The target was a GIY-YIG domain-containing protein from Hyphomicrobiales, or possibly one domain of it. Its binding site combined a beta strand, whose backbone offered hydrogen bonds, with a hydrophobic patch on neighboring helices and charged residues around the rim.

Target sequence: MNAWVYILASRPDGALFVGTAEDLVGRVYHHRARVPAGFSLGHAMQRLVWYAAFDRVEAAMAFARDLRRRHRHAKVRIIEAMNPDWDDLYPEVT

The starting binder was a 126-residue nanobody: EVQLVESGGGLVQAGDSLRLSCTASGRTLYKDNVAWFRQAPGKEREFVSVINELLEYTDYADSVRGRFSISADSAKNTVYLQMNSLKPEDTAVYYCAVTPSHRLSGIRDENKYPHWGQGTQVTVSS

This is the structural model for those sequences.
């Protein structure tokens, strides 16, 4: 069974959200589809900027819990090591 | 070309501690999954521990959890395995292995690792 941890951003170096999913594509699709009324496009948490696969849901959940507690700079280092330009990675996972 | 050199093996008594080192050249280990595997005489090679320094992720085989501790020193491009409370069943050749990946799936599978050291012998007498 595969599980994922992922990071969404509102824009390059923007607000960050850490999530877990068993279906990465479906979960990110739902985030992108749920832009609230009154949100500007530049503030929506729609840009998939990082992800990693795990063998077990428990491992993904533990990593995500730990990642959420880390300082913003640590999350940024992880993102930029994989995705230095903060590209939206959603097209490559679909 | 990635080269890995293990060191720190030796002959010790049950209950002793030992620290293994794995130093890399040709590639910085900071972003990589760096694992220790071991192979006892007549047995298949088995996973011991893994670290990814960038992701601050570690994992251990159940047989060593609580006794072994993996760590890294990126300034020396070196990964350590601190082995405490050693038992005769820990006797094996210990190998350092690296896969340059940010994926954390398959990291216990030796077939996912393209780069290996030559190994260092650890012998624990009763």
């Amino acid at each position: 069974m595969n599980a994922w941890v992922y990071i969404l951003a509102s824009r390059p170096d923007g607000a960050l959200f850490v999530g877990t999913a068993e279906d990465l594509v479906g979960r990110v699709y739902h985030h992108r589809a749920r832009v609230p009324a009154g949100f500007s496009l530049g503030h929506a948490m729609q840009r998939l900027v990082w992800y990693a696969a795990f063998d077990r849901v428990e491992a993904a959940m533990a990593f995500a819990r730990d990642l959420r507690r880390r300082h913003r700079h640590a999350k940024v280092r992880i993102i930029e090591a994989m995705n230095p330009d903060w590209d939206d990675l959603y097209p490559e996972v679909t | 070309e990635v080269q890995l050199v293990e060191s720190g093996g030796g002959l010790v008594q049950a209950g002793d501690s030992l620290r293994l080192s794995c130093t890399a050249s040709g590639r910085t280990l900071y972003k990589d999954n760096v694992a220790w595997f071991r192979q006892a005489p007549g047995k298949e090679r088995e996973f011991v521990s893994v670290i990814n320094e960038l992701l601050e992720y570690t994992d251990y085989a159940d047989s060593v959890r609580g006794r072994f501790s993996i760590s890294a020193d990126s300034a020396k491009n070196t990964v350590y395995l601190q082995m405490n409370s050693l038992k005769p069943e820990d006797t094996a050749v210990y190998y350092c292995a690296v896969t340059p990946s940010h994926r954390l799936s398959g990291i216990r599978d030796e077939n996912k690792y393209p780069h290996w050291g030559q190994g260092t012998q650890v012998t624990v007498s009763s």

Numbering runs sequentially along each chain, with no antibody scheme. Every structure and binding change here was computed, and none was observed in an experiment.

At the start, the binder's CDR2 loop covered target W50, F63 and I78, while CDR3 paired backbone to backbone with target A53. Each mutant was made from, and compared with, the best design so far, called the parent sequence.

The first mutant was S105R, in CDR3. The serine shared a backbone hydrogen bond with target A53 and lay against A53, F54 and D55. With arginine there, predicted binding went down. The backbone bond survived, but the contact with target D55 disappeared. The long side chain may have fitted poorly, and no salt bridge formed despite the nearby acid.

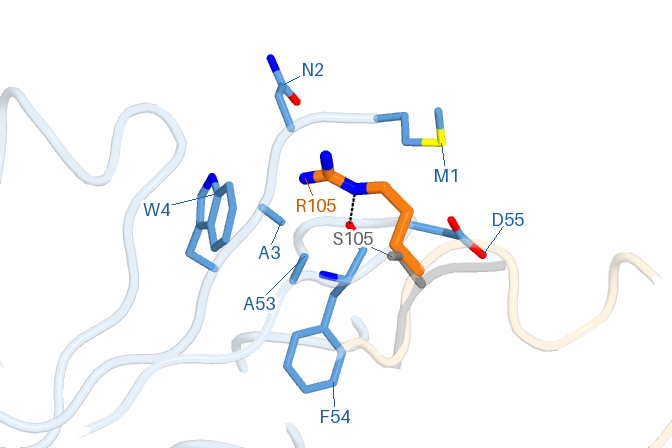
S105R beside target A53, F54 and D55, with the old side chain in gray, the new one in orange and target residues in blue. Throughout, dashed lines are the polar contacts of just the one model drawn; the text follows the consensus of the predictions, so the two can differ.

K31T shortened a CDR1 lysine that rested on target A81. In the model, this was a roughly affinity-neutral change, and the parent sequence was kept. Threonine made no lasting contact with the target, suggesting that the lysine's contact had been worth little.

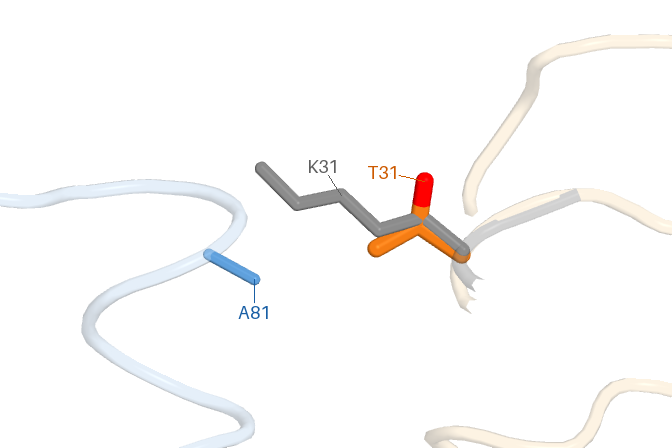
K31T next to target A81.

K31F put an aromatic ring in place of the same lysine beside target A81. The binder's predicted hold loosened. Phenylalanine still touched A81, so the contacts alone did not explain the drop.

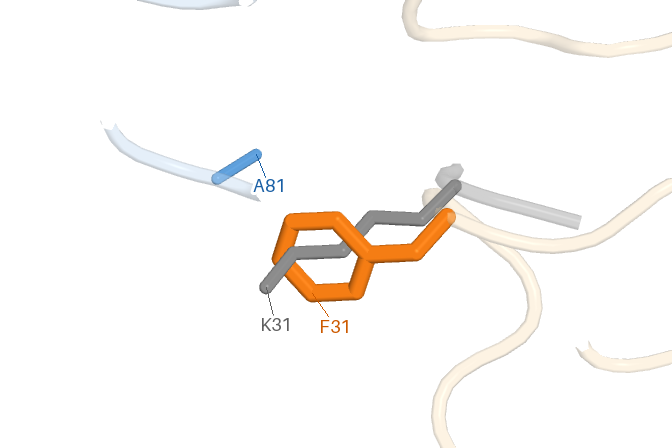
K31F next to target A81.

L54Y changed a CDR2 leucine that nestled against target R77, I78 and A81. Computed binding went down sharply. The mutant could not be placed reliably on the target. Perhaps this helical surface suited a compact hydrophobic side chain and could not accommodate a larger ring tipped with a hydroxyl.

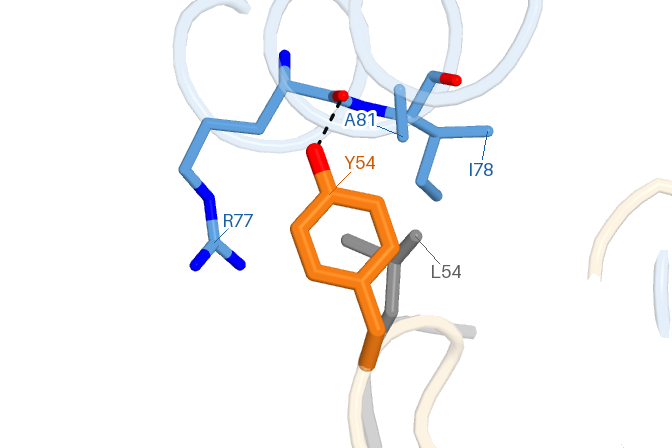
L54Y among target R77, I78 and A81.

L54F+E56V+Y57R+L104F spanned CDR2 and CDR3. Binder L54 sat on the helix around target I78, E56 formed a salt bridge with target R70, Y57 leaned on target F63, and L104 met target A53 and F54. The combination was predicted to reduce affinity greatly. No dependable complex emerged. Losing a charge pair and putting arginine by a hydrophobic patch could both have hurt, though neither was tested alone.

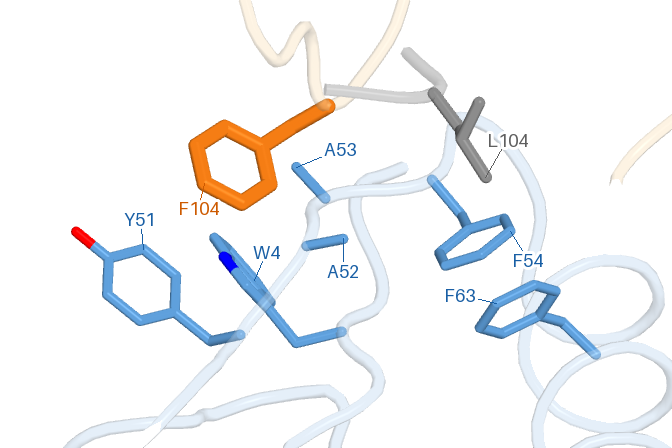
L104F, overlaid near target A53, F54 and F63.

Y30N+L54N+Y57D+H102N introduced small polar side chains. Binder Y30 had grazed target R77, while L54, Y57 and H102 had rested on target I78, F63 and M82, respectively. The modelled grip loosened. The binder's position became uncertain, plausibly because these replacements offered little to cover the target's nonpolar surface.

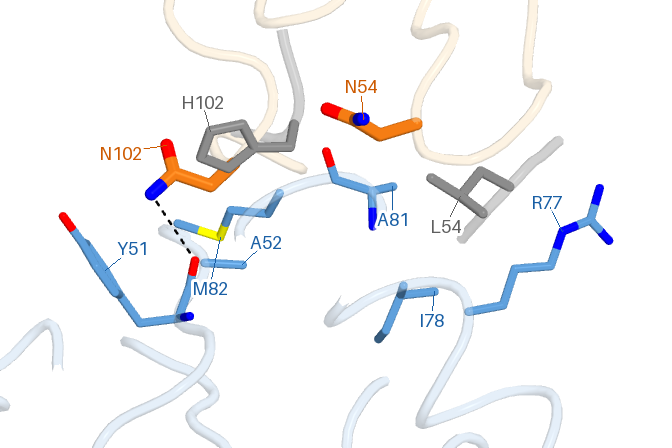
H102N and L54N near target R77, I78, A81 and M82.

L54D+E56H+S105V+G106K altered the binder's contacts with target I78 and R70, together with S105, which paired with target A53, and G106, whose backbone bonded to target D55. Predicted binding fell steeply. There was no trustworthy arrangement to inspect, but a charged aspartate in the leucine's hydrophobic seat was one likely liability.

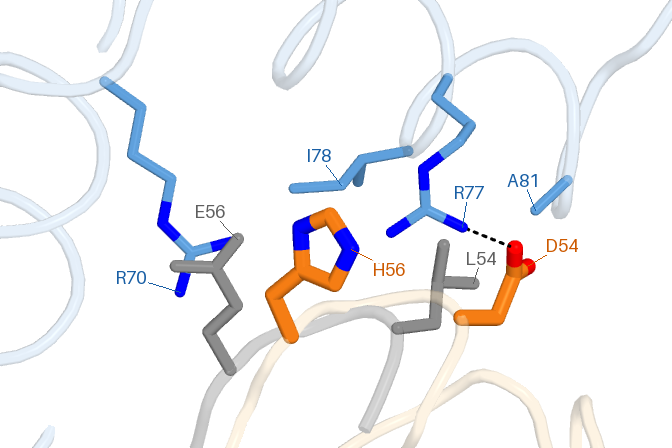
E56H and L54D near target R70, R77, I78 and A81.

In K31R+Y57A+R103Y+S105N, the outgoing K31 and Y57 had touched target A81 and F63, and R103 and S105 had both met target A53. This was computed to be an affinity-reducing change. Binder R31 nevertheless bonded to the backbone of target A81, Y103 reached target W4 and Y51, and N105 kept the serine's contacts. Binder A57 lost touch with target F63, which may have outweighed those gains.

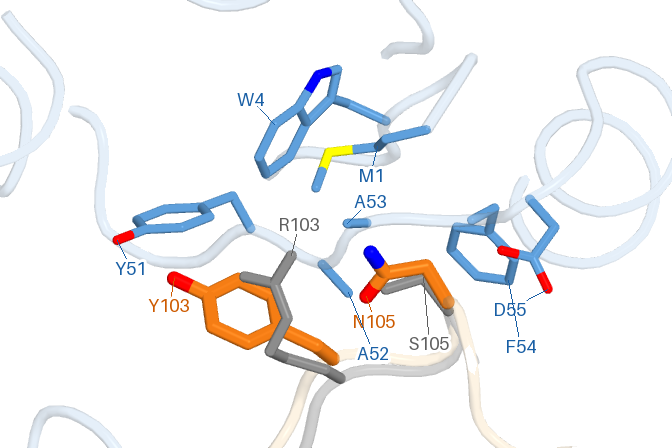
S105N and R103Y by target W4, Y51, A53 and D55.

Y30L+E56T+Y57W+L104E replaced the tyrosine brushing target R77, the partners of target R70 and F63, and the leucine lying on target F54. The predicted hold loosened greatly, and the model settled on no clear binding mode. A carboxylate against the target's phenylalanine could have been costly, as could the missing salt bridge.

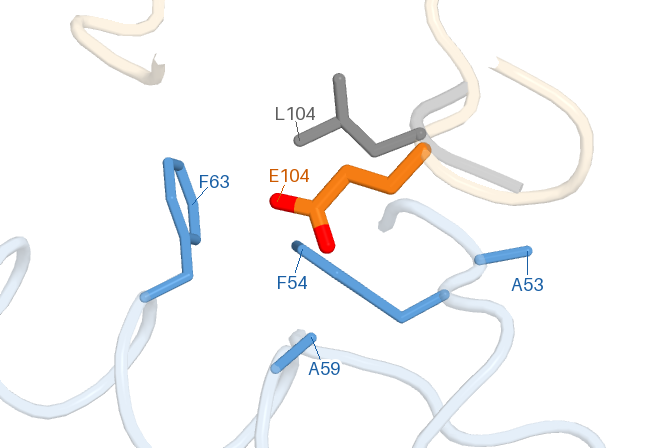
L104E, overlaid near target A53, F54, A59 and F63.

L54N+L55A+Y57L+S105R revisited the contacts with target I78, F63 and A53 and also changed binder L55, which touched target W50, F63 and I78 at once. Modelled binding went far down, leaving no reliable placement. S105R had already been unfavorable alone, and stripping two leucines from CDR2 probably added to the damage.

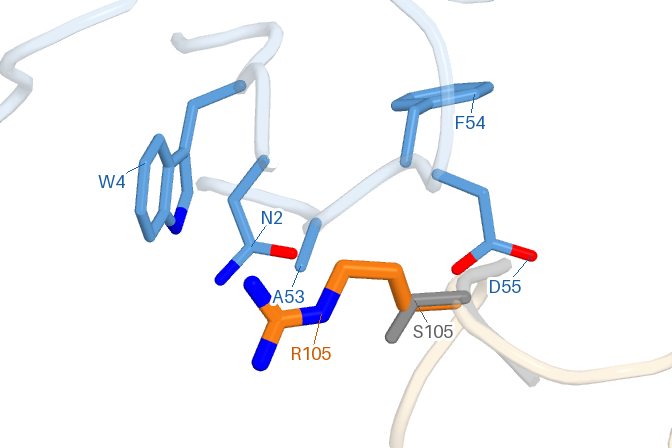
S105R, overlaid near target A53, F54 and D55.

L104P+S105I+R108E+E110P lay entirely in CDR3. Binder L104 and S105 both paired with the backbone of target A53, whereas R108 and E110 had no stable partners on the target. The variant was predicted to enhance affinity, and it became the parent sequence.

The binder shifted on the site. Its I105 kept the backbone bond and pressed against target W50, A52 and F54, while P104 only grazed target A53 and P110 made no lasting contact. Binder E108 bonded through its backbone to target D55, and both E108 and binder D59 formed salt bridges with target R56. Binder Y57 gained target F54, although L54 slipped off target I78. Added hydrophobic contact and better charge matching were plausible causes, but no single edit could be credited.

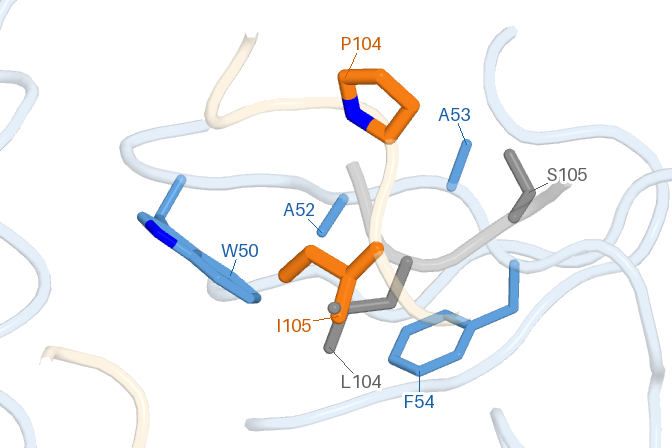
S105I and L104P, overlaid near target W50, A52, A53 and F54.

H102L+R103D+I105F+I107L also fell within CDR3. In the new parent sequence, H102 touched target M82, R103 formed a salt bridge with target E92, I105 lay against target W50, A52 and F54, and I107 skimmed target D55. The computed hold weakened drastically. No convincing complex remained. Aspartate may have repelled target E92, and phenylalanine may have crowded the isoleucine's space.

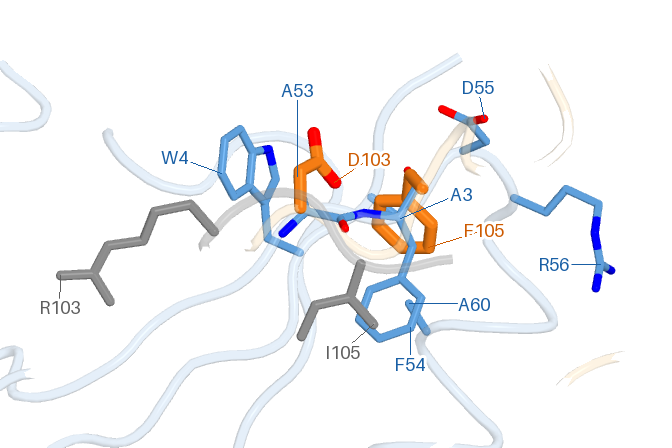
I105F and R103D, overlaid near target W4, A53, F54 and D55.

K31I+E56F+I105M+E108A replaced that same isoleucine and three charged residues. By now, binder K31 bonded to the backbone of target A81, and E56 and E108 paired with target R77 and R56. Predicted binding dropped a long way, and the binder's placement was unresolved. Removing both glutamates from their salt bridges was a reasonable suspect.

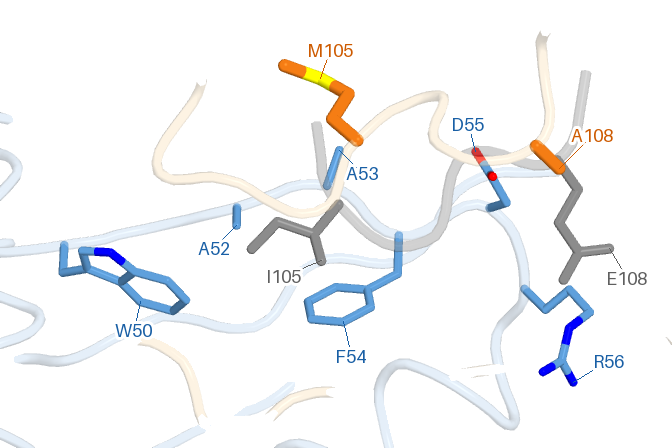
I105M and E108A by target W50, A52, F54 and R56.

G106I gave a side chain to a CDR3 glycine that only brushed target A53, F54 and D55. In the model, this was a strongly affinity-enhancing change, and it joined the parent sequence. Binder I106 lay on target F54 and paired with the backbones of target A53 and D55, while binder R103 and I105 gave up their bonds to A53. R103 picked up target M82 and L89, and P104 reached target W50. Isoleucine favors an extended backbone, so it probably steadied the strand pairing while covering the aromatic ring.

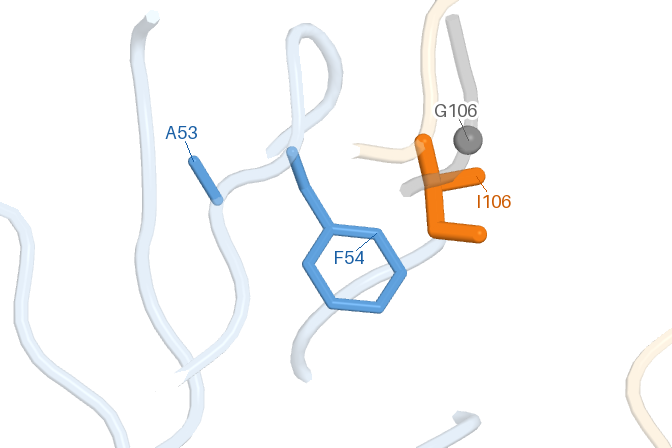
G106I beside target A53 and F54.

R103V shortened an arginine that touched target Y51 and L89, bonded to the backbone of target M82 and paired with target E92. The predicted grip loosened, so the parent sequence stayed as it was. Valine kept only the contact with Y51, and binder L54 lost target M82. Giving up the arginine's polar interactions with nothing to replace them was the likely cost.

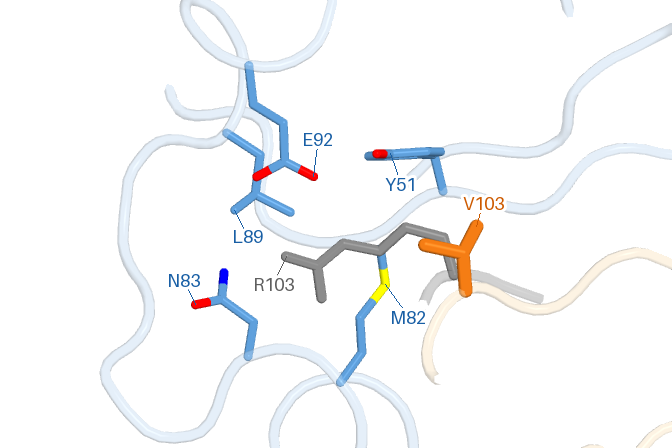
R103V among target Y51, M82, L89 and E92.

N52H+H102K+R103V+I107S placed that edit in different company. Binder N52, in CDR2, had no regular target contact, H102 by then just grazed target M82, and I107 rested on target M1 and D55. Predicted binding went up, and all four edits were kept.

Binder K102 lay on target M82 and took over the salt bridge with target E92, while V103 covered target Y51 and M82. S107 hydrogen-bonded to target D55, and H52 still had no steady partner. Since R103V alone had hurt, its companions evidently compensated, perhaps because the lysine supplied the missing positive charge.

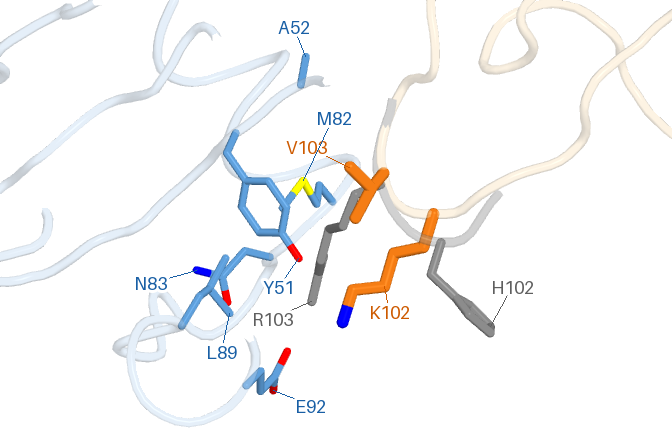
R103V and H102K among target Y51, M82, L89 and E92.

That mutant was the best design overall, with a confidently modelled interface and far better predicted binding than the start. It carried N52H+H102K+R103V+L104P+S105I+G106I+I107S+R108E+E110P.

Final sequence: EVQLVESGGGLVQAGDSLRLSCTASGRTLYKDNVAWFRQAPGKEREFVSVIHELLEYTDYADSVRGRFSISADSAKNTVYLQMNSLKPEDTAVYYCAVTPSKVPIISEDPNKYPHWGQGTQVTVSS

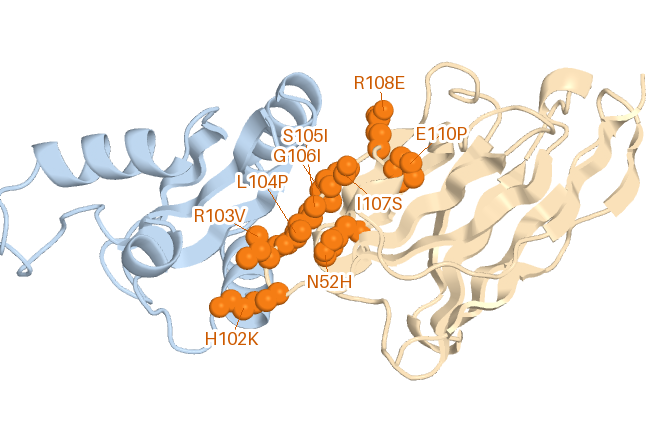
The final complex, with the target in pale blue, the binder in pale orange and side chains that differ from the start as orange spheres.

Against this target, the predictions favored a CDR3 that paired with the target's backbone and covered the hydrophobic side chains beside it. Isoleucine at binder position 106 had the clearest support, lying on target F54 and bonding to A53 and D55, with binder P104 and V103 extending the contact to target A52 and Y51. At the rim, the favored design matched charges: binder D59 and E108 faced target R56, and a positive residue at 102 or 103 faced target E92.

In CDR2, the predictions favored keeping leucines at 54 and 55 and tyrosine at 57 over target W50, F63 and I78, although only position 54 was edited alone. They argued against tyrosine at 54, phenylalanine at 31 and arginine at 105 in the starting binder, against combinations that made the hydrophobic contacts polar, and against removing a salt bridge without a replacement.